Student: The target is a bacterial UspA domain-containing protein: MKPERILVPLDGSLLAEGAIQTAAGLARGSGGTLVLLRAAEAHTLPGADPTDAQVAVVREAEEYLTAVAARLGEEGVKGVETSVWYGPPATAIIEAARLQKGDLIVMTTHGRSGLGRLILGSVAESVLRGTTTPILLLRAPGAPLEAPKGAGQARPSREVGGV

The starting design is a 91-residue minibinder: MKKKEKYIEADLIYKDKDDEPHEIGFLQRIRLVKGIKKWKKFIKDVAELILNGIENFKIDKDELKKAIKKLEKELDKAEEEFEEEEEEEEE

The two are predicted to dock like this:
């Protein structure tokens, strides 16, 4: 049995986009659909009209996903869909897996365990608790282990934590 | 199936021939219901897709095959635990 609908949660960051090429390769090999997913949340001040903020963030998420899908189409990736959800990222991923029949979730993570296990971030941990859909976690290779600015030299350090 | 939800965590963690780490994890929550054999097959099929080449990785196929077998053993062990717990409840 091969994955038919592969969810790729994106947040506009280069880290999250690191999952796209792996997920596209899996979709190509399986003949499945790649579903690009973004959660959008508006944070408005008290007294502001929250409806206008919601429309703006949803529109921005749609434009972002449309642009990513267009680039994938130009690269020859077929079967790309986009999906925007209003709300917290973990909720959006859980609901998309259920309602849009996602059968594999592909995400990236920063950290590595001292025991060789991938370290869960809070979003991935919440998704794992809320769905039975499998999660493929990818470590971003070559990611810096320390802050890129303000240090004269790279100082390797042991890191404990997740995405 | 109350009290019988279990999490299966299966990892593909290996280093290639150039000693560069490749960390790929399968994480899923499995209930004690029909279908655990379907999930085992699904995970194996995804691992085989990875074996056939994610373009950006230099993969040692023997190390990846070892990791796949380890995942299969972990899933087999979990299946046995589910079956044993079902038998105890029936008594």
């Amino acid at each position: 049995m091969k994955p038919e609908r592969i969810l790729v949660p994106l947040d506009g960051s280069l880290l999250a986009e690191g999952a796209i090429q792996t997920a596209a390769g899996l979709a190509r090999g399986s003949g499945g659909t790649l579903v690009l997913l973004r959660a959008a949340e508006a944070h408005t001040l008290p007294g502001a009209d929250p409806t206008d903020a919601q429309v703006a963030v949803v529109r921005e998420a749609e434009e972002y996903l449309t642009a990513v899908a267009a680039r994938l189409g130009e690269e020859g990736v077929k079967g790309v869909e986009t999906s925007v959800w209003y709300g917290p990222p973990a909720t959006a991923i859980i609901e998309a897996a259920r309602l849009q029949k996602g059968d594999l979730i592909v995400m990236t993570t920063h950290g590595r365990s001292g025991l060789g296990r991938l370290i869960l971030g809070s979003v991935a941990e919440s998704v794992l608790r809320g769905t039975t859909t499998p999660i493929l976690l990818l470590r971003a290779p070559g990611a810096p282990l320390e802050a890129p600015k303000g240090a004269g030299q790279a100082r390797p350090s042991r890191e404990v934590g997740g995405v | 199936m109350k009290k019988k939800e279990k999490y299966i965590e299966a990892d593909l963690i290996y280093k290639d021939k150039d000693d560069e780490p490749h960390e790929i994890g399968f994480l899923q929550r499995i209930r004690l219901v029909k279908g655990i054999k379907k999930w085992k097959k699904f995970i194996k099929d995804v691992a085989e897709l990875i074996l056939n080449g994610i373009e950006n990785f230099k993969i040692d196929k023997d190390e990846l095959k070892k990791a796949i077998k380890k995942l299969e053993k972990e899933l087999d062990k979990a299946e046995e635990e589910f079956e044993e717990e079902e038998e105890e409840e029936e008594e």

Where do they meet?

Tutor: The binder's second strand pairs with the target's Ile135 to Arg139 strand through backbone hydrogen bonds. Its first helix covers a neighbouring, largely nonpolar patch that includes target Pro3, Leu26 and Leu104. All structures and effects here come from comparing computed interfaces, not from measurement.

Student: Is the target predicted to be bound less tightly after the binder changes Phe26Glu, Arg31Gln and Leu49Tyr?

Tutor: Yes, less tightly, and no reliable pose emerges. Originally, strand residue Phe26 rests on target Leu136, loop residue Arg31 grazes target Thr132, and helix residue Leu49 meets target Pro3, Leu26, Gly29 and Ser30. Charge or extra bulk may suit these nonpolar contacts poorly, but no single change can be blamed.

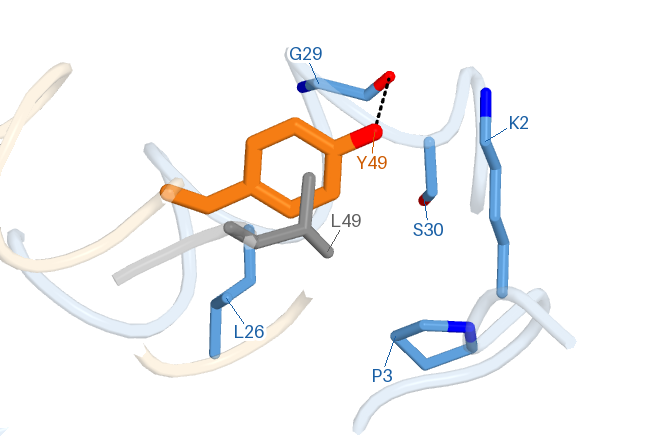
Leu49Tyr near target Pro3, Leu26, Gly29 and Ser30, with the old side chain gray, the new orange and target residues blue. Only one of the repeated predictions is pictured each time, with dashes for its possible hydrogen bonds; only those that persist from model to model count as bonds in the text.

Student: The Glu23Trp variant and the working design are predicted to bind about equally. True or false?

Tutor: True, so Glu23 stays. On the pairing strand, both residues touch target Leu118 and Arg139 and keep a backbone bond to the latter. Tryptophan also reaches target Thr109, Arg112, Leu137 and Leu138, yet the broader contact brings no clear benefit.

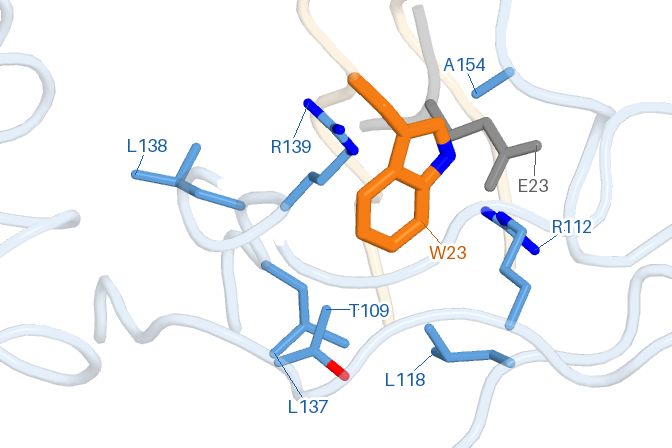
Glu23Trp with target Arg112, Leu118 and Arg139.

Student: Does Gly25Thr weaken or strengthen the predicted grip?

Tutor: It strengthens it, giving a new working design. Threonine keeps glycine's backbone bond to target Leu137 and adds a side chain against target Leu118. The pose shifts, and binder Glu9, Asp11 and Glu23 form salt bridges with target Arg112. The added packing and charge pairing may both help.

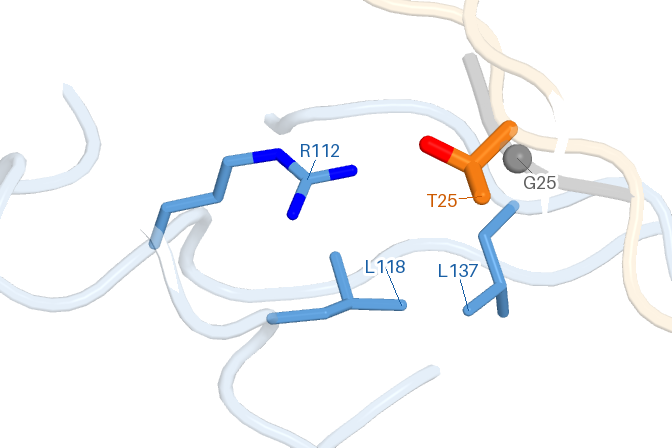
Gly25Thr with target Arg112, Leu118 and Leu137.

Student: Where does Glu74Ser stand relative to the working design?

Tutor: Ahead in predicted binding, so it is carried forward. Neither residue at this second-helix position steadily touches the target. Binder Arg31 settles against target Thr132 while binder Asp45 stops packing on target Met1, but the contacts offer no clear explanation.

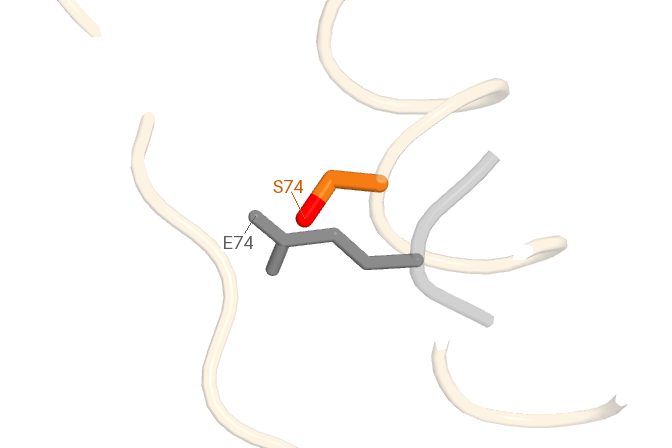
Glu74Ser, with no target residue close enough to draw.

Student: If we swap in Leu27Phe, does the modelled hold differ?

Tutor: Yes, it loosens, so leucine stays. From the pairing strand, leucine touches target Leu118, Leu120, Leu128 and Leu137. Phenylalanine keeps the backbone bond to target Ile135 but packs only against Leu128. A flat ring probably fits this leucine cluster less well.

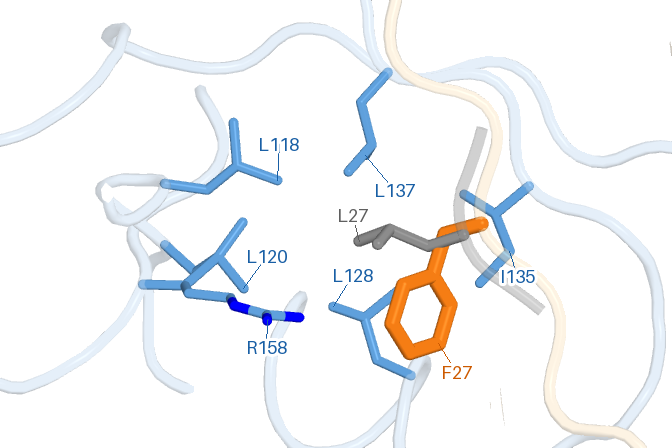
Leu27Phe among target Leu118, Leu120, Leu128 and Leu137.

Student: Is binding expected to be less tight after Thr25Val?

Tutor: Yes, and threonine remains. Valine keeps the contacts with target Leu118 and Leu137, but the pose moves. The binder's first strand gains backbone bonds to target Arg155 and Ser157, while binder Arg31 and Trp39 let go of target Thr132 and Pro134. Since the two side chains have similar shapes, threonine's hydroxyl may matter.

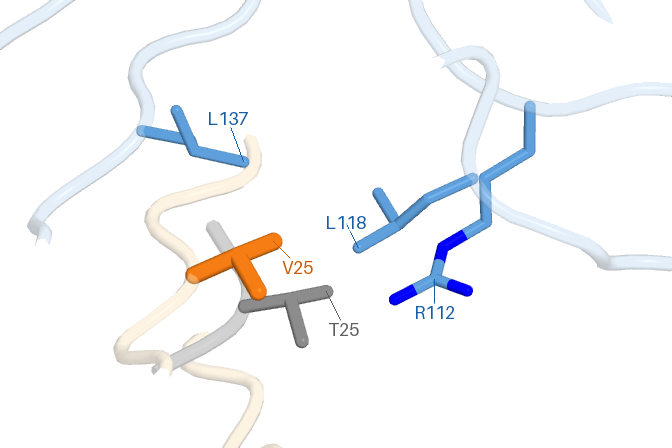
Thr25Val near target Arg112, Leu118 and Leu137, with the old binder laid onto the new pose.

Student: Arg29Phe, Leu49Phe and Ile54Ser together leave predicted binding about equal. True or false?

Tutor: False; it is far worse, with no dependable pose, so all are dropped. In the working design, strand residue Arg29 hydrogen-bonds to the backbone of target Leu128 and Arg129, Leu49 meets target Leu26 and Gly29, and loop residue Ile54 touches target Thr22. Their separate effects are unknown.

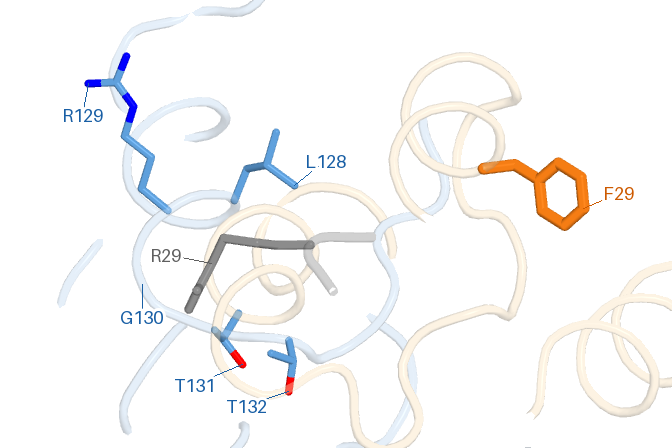
Arg29Phe near target Leu128 and Arg129, with the variant laid onto the earlier pose.

Student: Does Val46Ala strengthen or weaken the computed grip?

Tutor: It weakens it, so valine stays. From the first helix, valine nestles against target Pro3 and Leu26, whereas alanine only brushes Leu26. The pose shifts, and binder Leu27 and Arg29 lose contacts too. Alanine is probably too small to fill this spot.

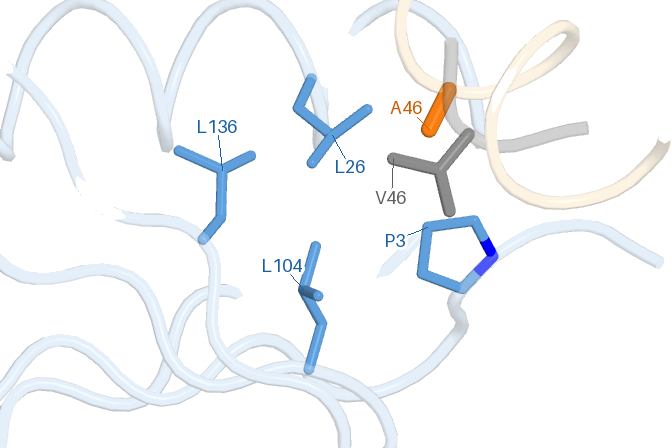
Val46Ala with target Pro3, Leu26, Leu104 and Leu136.

Student: Where does Leu27Glu stand against the working design?

Tutor: Far behind in predicted binding, and it is discarded. The backbone bond to target Ile135 survives, but of the target's leucine cluster only Leu137 is still touched. The pose shifts and binder Thr25 leaves target Leu118. Placing a charge among leucines is probably costly.

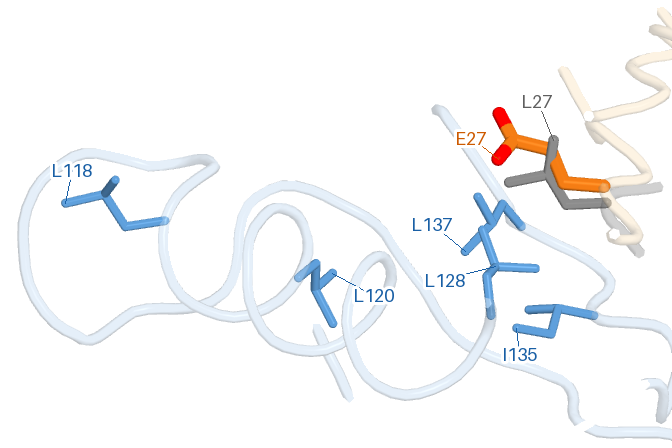
Leu27Glu among target Leu118, Leu120, Leu128 and Leu137.

Student: If we swap in Phe26Asn, does the predicted hold change?

Tutor: Yes, it is far weaker, and the pose becomes uncertain, so phenylalanine stays. A small polar amide presumably cannot replace the ring's hydrophobic packing against target Leu136. This fits the earlier result involving Phe26Glu, and here the change acts alone.

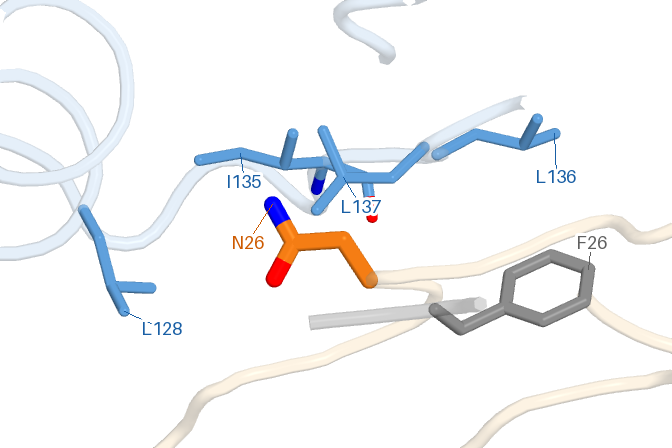
Phe26Asn near target Leu136, with the variant laid onto the earlier pose.

Student: Is the target predicted to be held less tightly after Asp11Pro, Ile24Met and Arg29Pro?

Tutor: No, more tightly, and all three enter the working design. Pro11, in the first strand, gives up the salt bridge to target Arg112. Met24 touches target Leu136 and Leu138, as isoleucine does. Pro29 trades arginine's hydrogen bonds for packing against target Leu128.

Meanwhile, binder Thr25 gains a hydrogen bond to target Arg112, and binder Arg31 and Leu32 engage target Arg129, although binder Leu27 loses target Leu118 and Leu120. No one change earns the credit, but arginine at 29 is evidently replaceable.

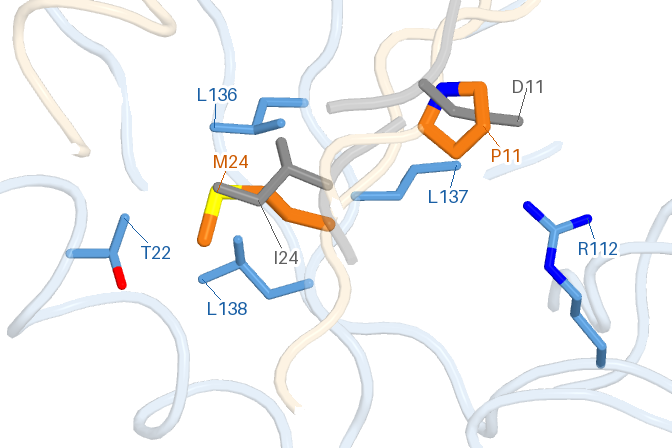
Ile24Met and Asp11Pro with target Arg112, Leu136 and Leu138.

Student: Glu63Ser and the working design bind about equally in the predictions. True or false?

Tutor: False; the variant binds worse and is dropped. This second-helix position has no lasting target contact either way. Binder Glu23 even gains a salt bridge with target Arg139, so the contacts leave the decline unexplained.

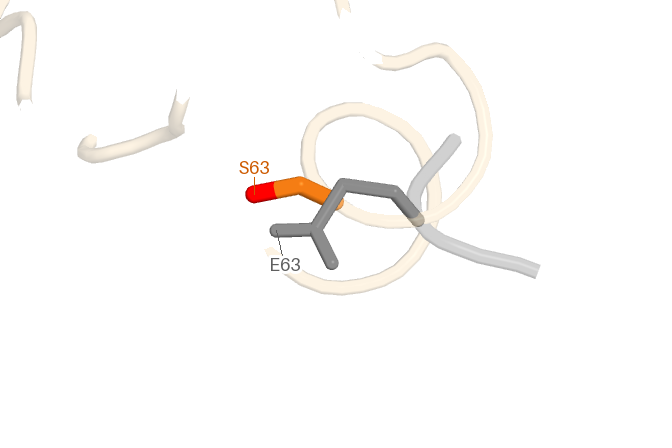
Glu63Ser, with no target residue near enough to draw.

Student: Do Lys3Leu, Glu5His and Lys41Asp weaken or strengthen the modelled grip?

Tutor: They weaken it, and none is kept. Loop residue Glu5 and helix residue Lys41 lose faint contacts with target Arg129 and Met1 respectively, while position 3 has no steady contact either way. Binder Leu32 also leaves target Arg129, though binder Tyr7 and Pro29 gain contacts. The cause remains unclear.

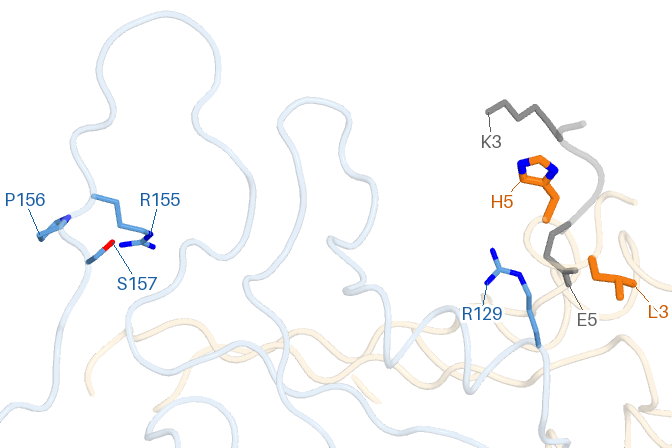
Glu5His and Lys3Leu with target Arg129, Arg155, Pro156 and Ser157.

Student: Where does Leu32Thr stand relative to the working design?

Tutor: Behind in predicted binding, so leucine remains. From the loop after the pairing strand, it lies against target Arg129 and Thr132. Threonine makes no stable contact, and the pose shifts. The shorter, more polar side chain probably cannot cover that surface.

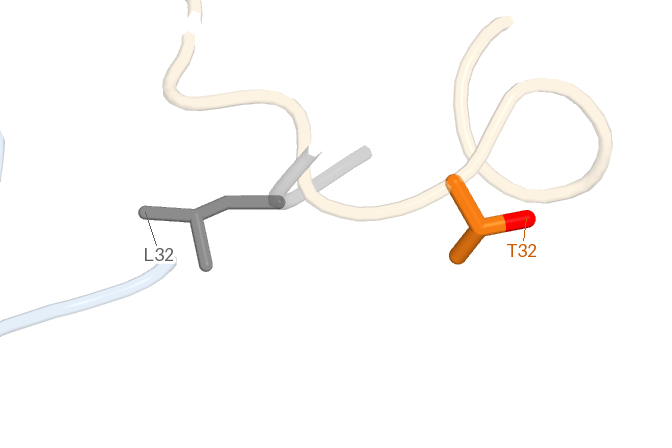
Leu32Thr, with the old binder laid onto the new pose and no target residue close enough to draw.

Student: If we swap in Ile13Phe, Phe26Tyr and Ile50Thr, does the expected hold differ?

Tutor: Yes, it is far weaker, so they are set aside. Phe13, in the first strand, newly reaches target Ala147, and Tyr26 still rests on target Leu136. In the first helix, Thr50 only skims target Thr22 and Leu26, where isoleucine packs. That loss or tyrosine's added hydroxyl could matter, but neither is isolated.

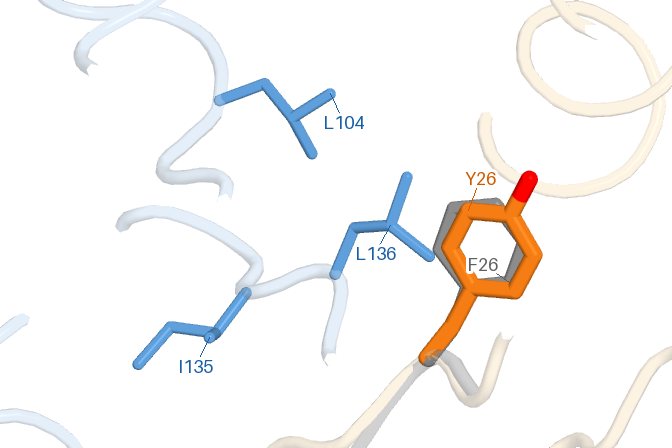
Phe26Tyr with target Leu104, Ile135 and Leu136.

Student: Which design is best overall?

Tutor: The one carrying Asp11Pro, Ile24Met, Gly25Thr, Arg29Pro and Glu74Ser, which has a confidently modelled interface and is predicted to bind far better than the start: MKKKEKYIEAPLIYKDKDDEPHEMTFLQPIRLVKGIKKWKKFIKDVAELILNGIENFKIDKDELKKAIKKLEKSLDKAEEEFEEEEEEEEE

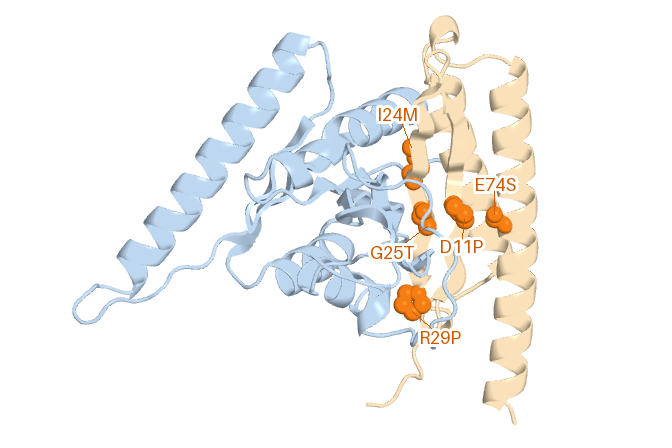
The final complex, target pale blue and binder pale orange, with side chains that differ from the start as orange spheres.

Student: What does this target want from a binder?

Tutor: The predictions favor a strand paired with target Ile135 to Arg139, presenting phenylalanine at binder position 26 to target Leu136 and leucine at 27 to the target's leucine cluster. Threonine at 25 beats glycine and valine, packing against target Leu118 and bonding to Arg112, which binder Glu9 and Glu23 also engage.

They also favor leucine at 32 against target Arg129 and Thr132, and a nonpolar helix face over the patch around target Pro3 and Leu26. Val46 is tested individually there, while the case for Phe42, Leu49 and Ile50 rests mainly on their contacts. The predictions disfavor a small polar residue at 26, a charge or ring at 27, and smaller side chains at 32 or 46.